The binder covered a largely polar surface of a DUF222 domain-containing protein from Pseudonocardiaceae. The surface was built mostly from loops, with neighbouring strands and helices, and it offered arginine side chains, accessible backbone groups and small nonpolar patches.

Target sequence: MEVTESELARVPAGNVRGLRAEFGTIWAAAELRMATAAANGLTDWYSGGVVATCRWLADAAVTDQTGRRRLPRSPATGQVVRAYEELIEAEYLAAENLHLARPDLIEHRPGWCEGVRATLRWAWRCNGPAPYAEPHAASSLPGQ

Starting design, an 88-residue minibinder: GKEEIIKEGKAIMAVIEKEIDKLDDSYLALYKRYMAINKAANKGPTEEKQDALNELWSAKFKAEDAIMFLDKQYGKIKKAVKEAEARL

Predicted starting complex, target first:
């Protein structure tokens, strides 16, 4: 999906604790990386985790191949409820243990758990670097 | 022929739509059970409640994976049908 100024303006202020423009930059980068990989027949699961988290924090729906609008679900626990502060905190805590609760995700979605954790640590708890914080070194990550 | 591809493709697309609907319903049912047990666990956590939460959580993600797979297959068939229709 395209991350527009209109989409950013609709992000609930309480859902992201950093600068809104920085959130939009990371979200747009993740959307582009995910789309670029898909266009080449690949899956960038790290960026998929970042996208899933950003879309949920932003309450951003997408249209699937059937034409159905898909509301975002929380990336760690699959909540179908709009993100709000108490739920985001609970999701952050679940995301910290996602790799233990879902070891199948490590194998079948390599990088997903890392992308979800990195996004919540950065955008919600402000206790980690932004996803892709090292642009020239980002391509040297193992398995990417 | 082209007319058979279109007819068969549309029939498969309709089947996939119905399967996605069933998986969406299953996901919502699993989510509701998850929320009920999670609420009870907050009042009195037990290992049994946590195990049930983990199983429901895994089942929800499996339903999601199935939906994602079917959506991808739907897109491929839709493209093939559109290409066949453009050549009639």

All structures and effects on binding described here were computed, not measured.

The starting binder met the target with two helices. On the first, Asp21 and Asp24 formed salt bridges with target Arg68 and Arg70, while Tyr27 and Tyr31 lay against the target loop around Gln79 and Val80. On the second, Trp57 and Lys60 hydrogen-bonded to the backbone of that loop, and Glu64 and Asp65 paired with target Arg109. Each mutant was made from the current lead, meaning the best design up to that point, and was compared with it.

## Mutant 1: Y27K and F61W

Together, Y27K and F61W left the design a far weaker predicted binder, and neither was kept. Binder Tyr27 had rested against target Arg73 and Val80 and hydrogen-bonded to the backbone of Gly78. Binder Phe61, on the second helix, had only grazed target Pro75, Ala76 and Arg102.

The mutant could not be placed reliably on the target. Lysine may have been repelled by Arg73, or tryptophan may have been too bulky, but the two effects could not be separated.

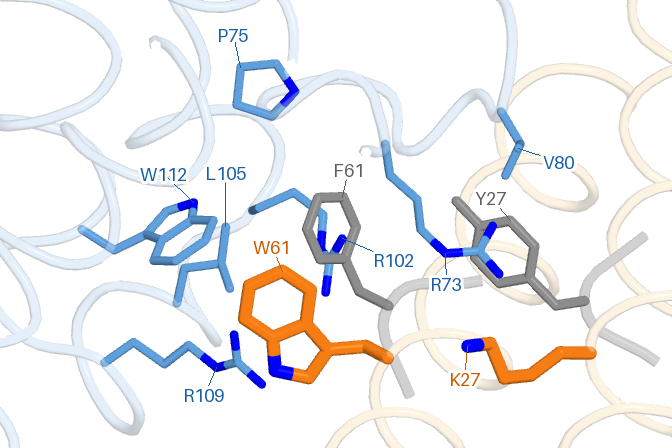
Y27K and F61W, with old side chains in gray, new ones in orange, and target residues including Arg73, Val80, Arg102 and Arg109 in blue. These views use one predicted model apiece and draw its polar contacts as dashes; some don't hold up in repeat predictions, and the text doesn't count them.

## Mutant 2: Y27T

In the Y27T mutant, predicted recognition of the target was poorer, so the starting design remained the current lead. No dependable binding arrangement emerged. Threonine retains a hydroxyl group, but it was probably too short to reach the backbone of target Gly78 or to cover Arg73 and Val80 as the tyrosine ring had.

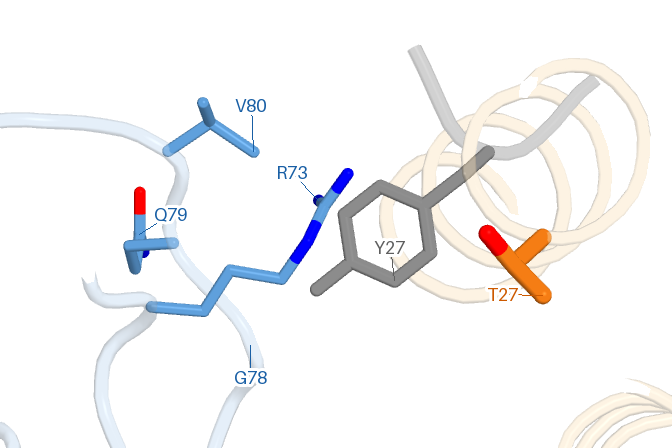
Y27T beside target Arg73, Gly78, Gln79 and Val80.

## Mutant 3: E64R

The E64R mutant's predicted affinity appeared far lower than that of the current lead, and the replacement was dropped. Binder Glu64, on the second helix, had formed a salt bridge with target Arg109. The mutant's position on the target was uncertain, but reversing the charge plausibly turned an attraction into a repulsion between arginines.

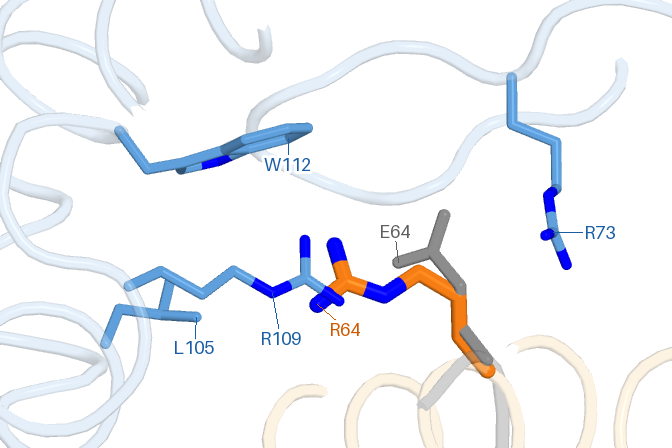
E64R, laid onto the earlier design's pose, with target Arg73, Leu105, Arg109 and Trp112.

## Mutant 4: S26L

Owing to S26L, the modelled complex strengthened, and this mutant became the current lead. Neither serine nor leucine at this position on the binder's first helix made a lasting contact with the target, so the contacts did not explain the gain. Leucine favors helices more than serine does and may have steadied the segment carrying binder Tyr27.

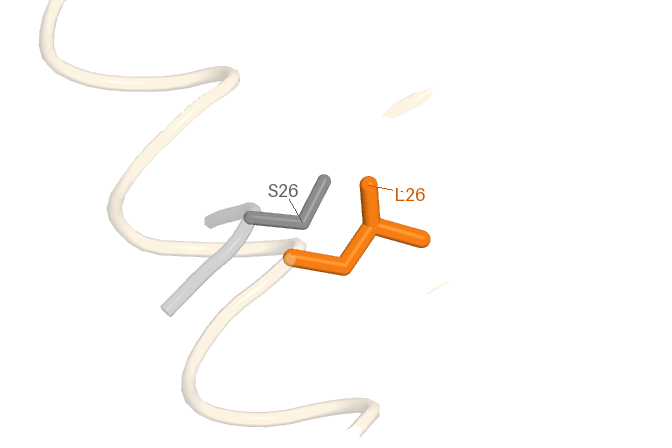
S26L on the binder, with no target residue near enough to be drawn.

## Mutant 5: K72S

K72S seemed not to matter for predicted binding and was not carried forward. This position on the binder's second helix had no consistent target partner with either side chain. Elsewhere, binder Asp24 gained a salt bridge with target Arg73 and binder Tyr27 gained packing against target Val80, while binder Asp71 stopped touching target Asp64. These shifts brought no net benefit.

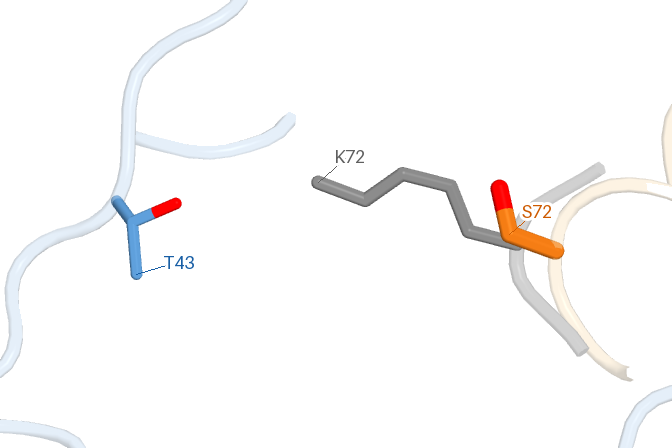
K72S with target Thr43.

## Mutant 6: M68Y

M68Y made the design a weaker binder in the prediction, so methionine stayed. Binder Met68, on the second helix, had leaned on target Trp45, whereas tyrosine found no stable contact. A flexible, nonpolar methionine can mould itself to an indole ring, which the more rigid tyrosine apparently could not do here. A new salt bridge between binder Glu17 and target Arg68 did not compensate.

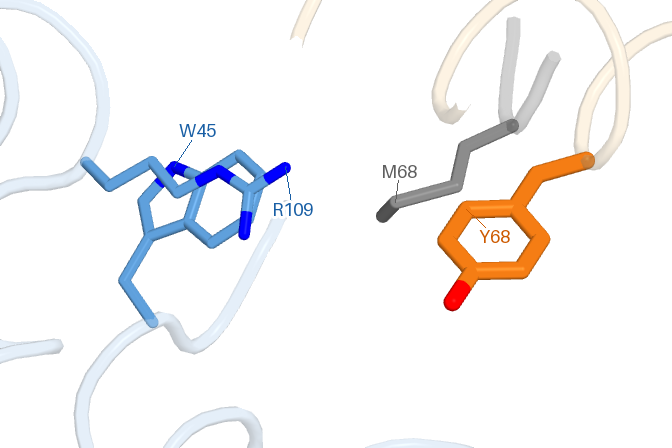
M68Y near target Trp45 and Arg109.

## Mutant 7: K60R and D65P

With K60R and D65P, computed recognition of the target was far poorer, and both were discarded. Binder Lys60 had hydrogen-bonded to the backbone of target Thr77, and binder Asp65 had paired with target Arg109. The mutant gave no trustworthy pose. Proline lacks the amide hydrogen needed within a helix and may have distorted the binder's second helix, although a cost from the arginine could not be excluded.

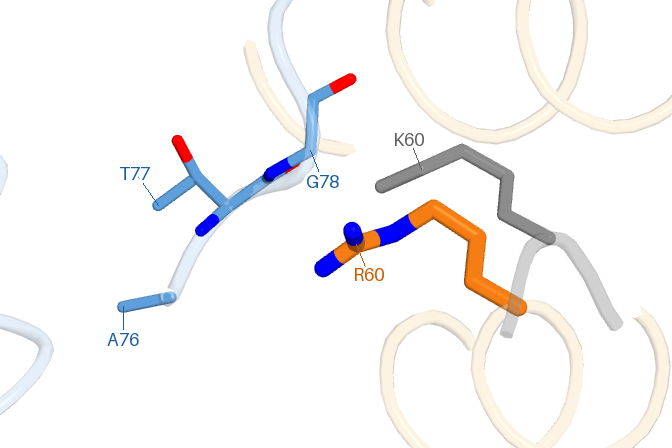
K60R beside target Ala76, Thr77 and Gly78.

## Mutant 8: D24W and W57I

The mutant carrying D24W and W57I seemed to have a far lower predicted affinity than the current lead, which was retained. Binder Asp24 had formed a salt bridge with target Arg70, and binder Trp57 had nestled against target Ala76, Thr77, Leu98 and Arg102.

The new contacts could not be established. One replacement removed a complementary charge and the other exchanged a broad ring for a smaller, branched side chain, so either or both could have been responsible.

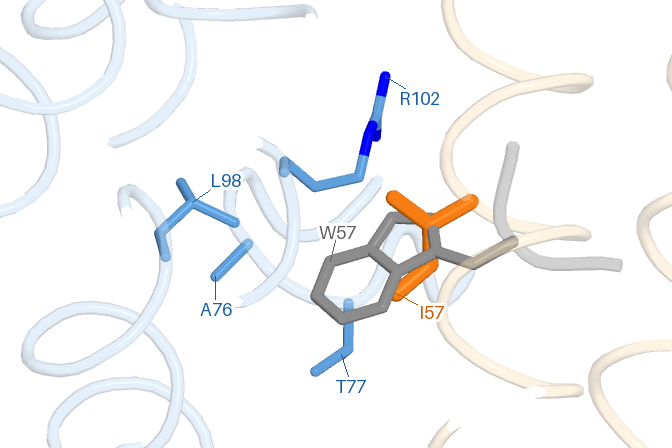
W57I among target Ala76, Thr77, Leu98 and Arg102.

## Mutant 9: S58W

With S58W, the modelled complex stayed about as strong as before, and the current lead was unchanged. Binder Ser58, on the second helix, had only brushed target Asp104, while tryptophan lay against both Arg102 and Asp104. Binder Glu17 also gained a salt bridge with target Arg68.

However, packing was lost between binder Trp57 and target Ala76, and between binder Asp71 and target Asp64. The gains and losses may have cancelled.

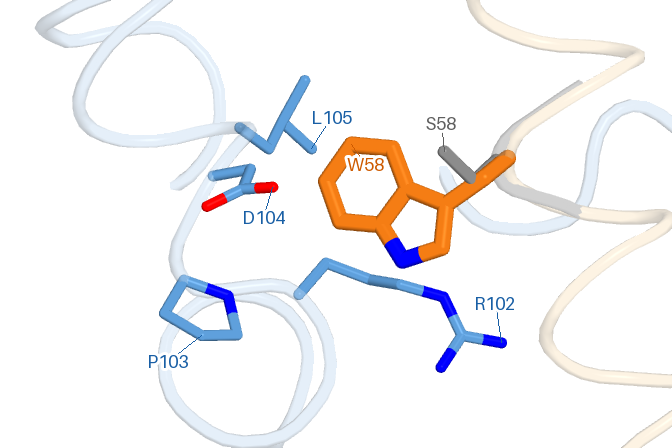
S58W near target Arg102, Pro103, Asp104 and Leu105.

## Mutant 10: E17D and Y31K

The combination of E17D and Y31K seemed to hurt predicted binding severely and was not kept. On the first helix, binder Glu17 had touched target Thr66, while binder Tyr31 had hydrogen-bonded to target Gln79 and covered Gln79 and Val80.

No reliable complex was obtained. Aspartate's shorter reach could have mattered, as could a new positive charge facing an arginine-rich surface, but neither replacement was tested alone.

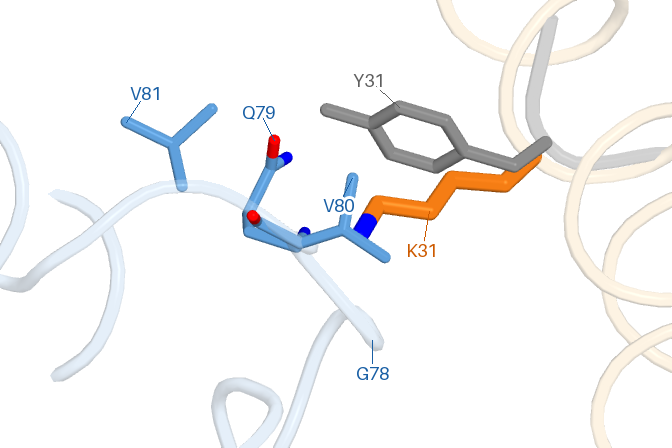
Y31K, superposed on the earlier design's pose, with target Gly78, Gln79, Val80 and Val81.

## Mutant 11: Y31D

Y31D left the design a far stronger predicted binder, and it joined S26L in the current lead. Binder Asp31 gave up the tyrosine's hydrogen bond to target Gln79 but still lay against that residue, and it now hydrogen-bonded to the backbone of Val80. Binder Tyr27 and Leu28 gained packing against target Val80, and binder Glu17 paired with target Arg68. Binder Trp57 and Asp71 lost their packing against target Ala76 and Asp64, respectively.

A short carboxylate is well suited to accepting a hydrogen bond from a backbone amide. It probably anchored the target loop while leaving room for neighbouring binder side chains to close around the valine.

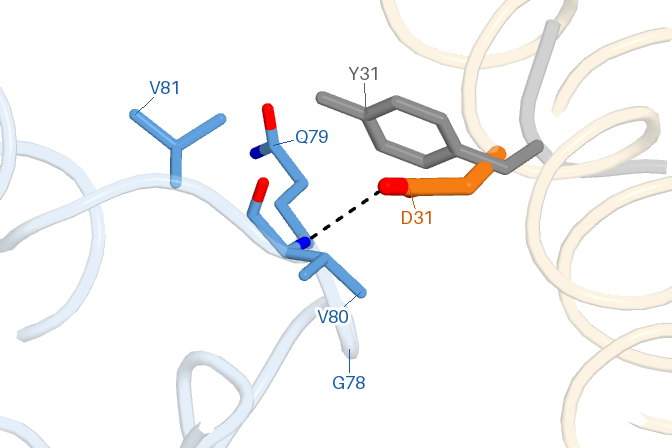
Y31D beside target Gly78, Gln79, Val80 and Val81.

## Mutant 12: M35Q and D65S

In the mutant with M35Q and D65S, predicted recognition of the target was better, and both replacements entered the current lead. On the first helix, binder Gln35 rested against target Gln79 and Val81 just as methionine had. On the second, binder Ser65 made a hydrogen bond to target Arg109 in place of the aspartate's salt bridge.

Glutamine may have suited the partly polar loop, and serine may have sufficed because binder Glu64 already supplied a negative charge to that arginine. Neither replacement could be credited individually.

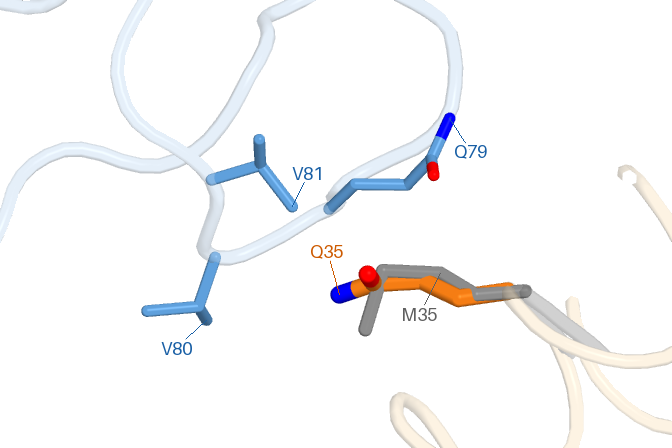
M35Q against target Gln79, Val80 and Val81.

## Mutant 13: D21N and K60Y

With D21N and K60Y, computed affinity appeared far lower than that of the current lead, and the pair was dropped. Binder Asp21 had formed a salt bridge with target Arg68. Binder Lys60 had lain against target Gly78 and hydrogen-bonded to the backbone of Thr77 and Gly78.

The mutant's placement was unresolved. Asparagine lacks the charge for a salt bridge, and tyrosine is a bulky substitute for an ammonium group that serves neighbouring backbone carbonyls. Either loss could have contributed.

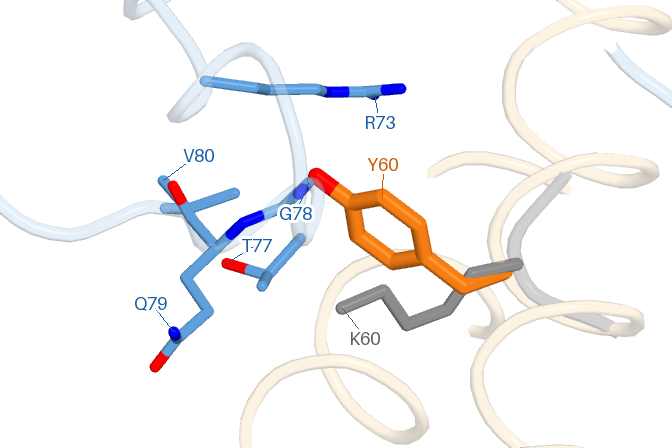
K60Y, laid onto the earlier design's pose, with target Arg73 and Thr77 through Val80.

## Mutant 14: Y27E

Owing to Y27E, the predicted complex weakened greatly, so tyrosine was retained. Binder Glu27 formed a salt bridge with target Arg73 but lost the ring's packing and its hydrogen bond to the backbone of target Gly78. Binder Leu28 also lost contact with target Val80, and binder Asp31 let go of target Gln79 and the Val80 backbone. Farther away, binder Asp71 regained contact with target Asp64.

The tyrosine therefore seemed to support the surrounding grip on the loop, a role that a complementary charge did not fill.

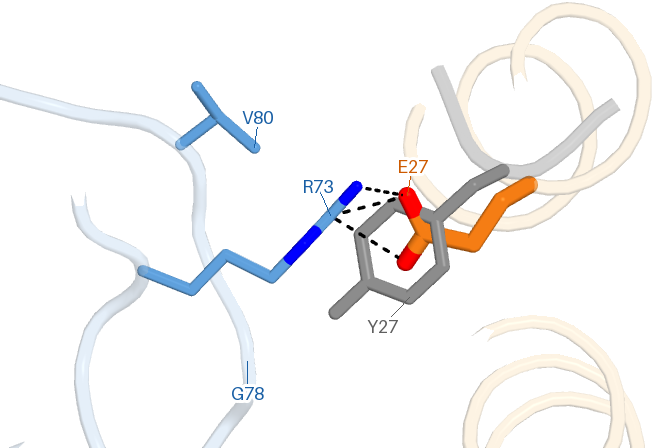
Y27E with target Arg73, Gly78 and Val80.

## Mutant 15: G75H

G75H seemed to hurt predicted binding and was set aside. Binder Gly75, on the second helix, had scarcely reached target Gln65. Histidine instead met target Ala35, Ala38 and Ala39, and the binder shifted on the target.

In the new pose, binder Glu17 moved from target Thr66 to Gln65, and binder Asp24 gained packing against target Arg70. Binder Tyr34 lost target Thr77 and Gln79, while binder Asp21 approached the like-charged target Asp64. Making room for histidine probably cost more than its new contacts returned.

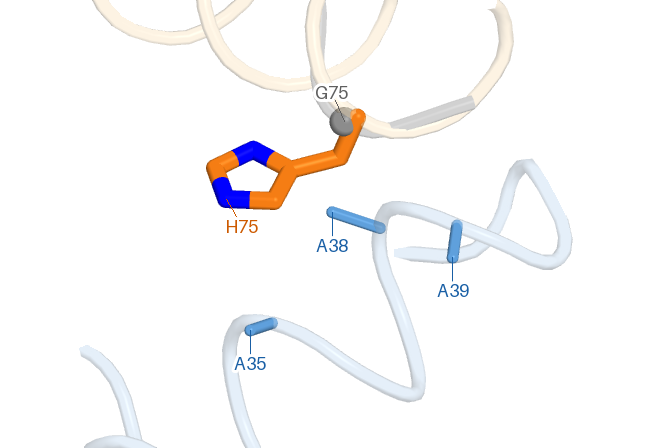
G75H, with the old binder laid onto the new pose, near target Ala35, Ala38 and Ala39.

## Mutant 16: N54D

N54D left the design an about equally good binder in the prediction and was not adopted. Binder Asn54, on the second helix, had hydrogen-bonded to target Arg102, and aspartate converted that contact into a salt bridge. The added attraction may have been offset by the greater cost of stripping water from a charged group.

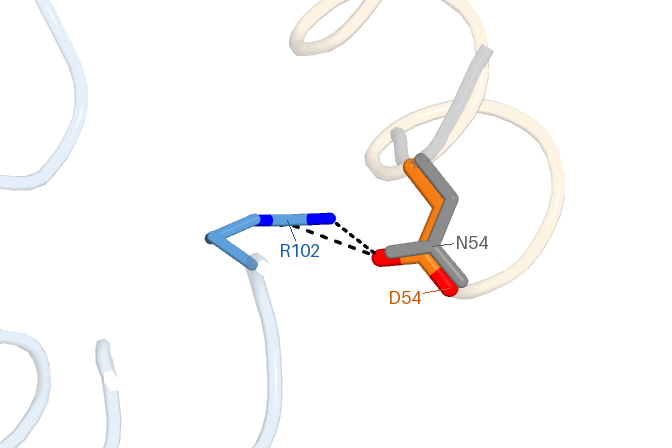
N54D beside target Arg102.

## Mutant 17: D31L

In the D31L mutant, modelled recognition of the target was far poorer, so aspartate stayed. Binder Leu31 still touched target Gln79, but its side chain could not hydrogen-bond to the backbone of Val80. Binder Tyr27 lost its packing against target Val80, and binder Tyr34 came away from target Thr77 and Gln79. A new hydrogen bond from binder Gln35 to target Gln79 did not make up the difference. Since leucine roughly resembles aspartate in shape, the result suggested that the carboxylate mattered beyond simply being smaller than tyrosine.

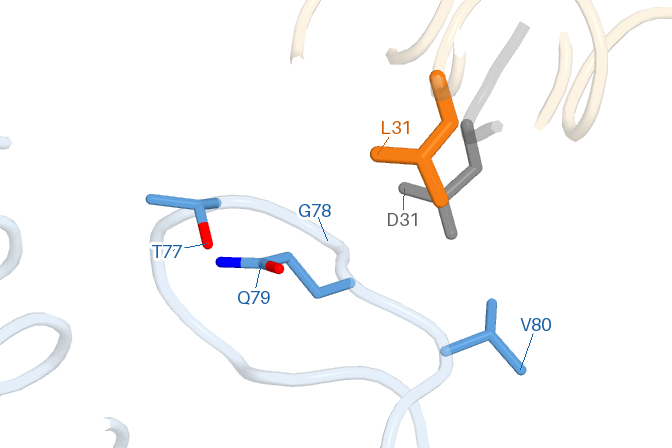
D31L with target Thr77, Gly78, Gln79 and Val80.

## The final design and the target's preferences

The best design was mutant 12, which carried S26L, Y31D, M35Q and D65S. It was predicted to bind far better than the starting design, and its interface was modelled with confidence.

Final sequence: GKEEIIKEGKAIMAVIEKEIDKLDDLYLALDKRYQAINKAANKGPTEEKQDALNELWSAKFKAESAIMFLDKQYGKIKKAVKEAEARL

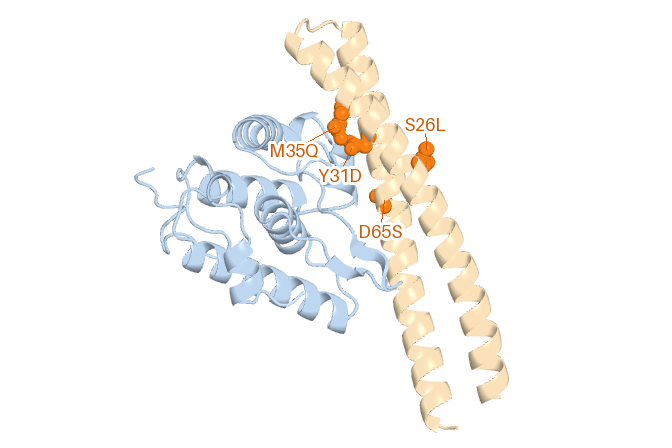
The whole final complex, with the target in pale blue, the binder in pale orange and the side chains that differ from the start as orange spheres.

The predictions most clearly favored a close fit to the target loop from Ala76 to Val81. That meant tyrosine at binder position 27, for both its ring and its hydroxyl, and aspartate at position 31 to bond with the backbone of target Val80. Binder Leu28, Tyr34, Gln35, Trp57 and Lys60 completed this patch, although none was varied alone.

Around the loop, the favored design presented acidic side chains to target arginines: binder Glu17 and Asp21 to Arg68, binder Asp24 to Arg70, and binder Glu64 to Arg73 and Arg109. Of these, only Glu64 was tested in isolation. Neutral hydrogen-bonding residues sufficed at binder positions 54 and 65. The predictions also preferred methionine at binder position 68 against target Trp45, glycine at position 75, and leucine at position 26, outside the contact surface.

They argued against threonine or glutamate at binder position 27, leucine at 31, arginine at 64, and the rings tried at 68 and 75. Lysine at 27 or 31 and proline at 65 remained suspect, having appeared only in unfavorable pairs. An added salt bridge or packing contact was not favored when it came with a looser hold on the target loop.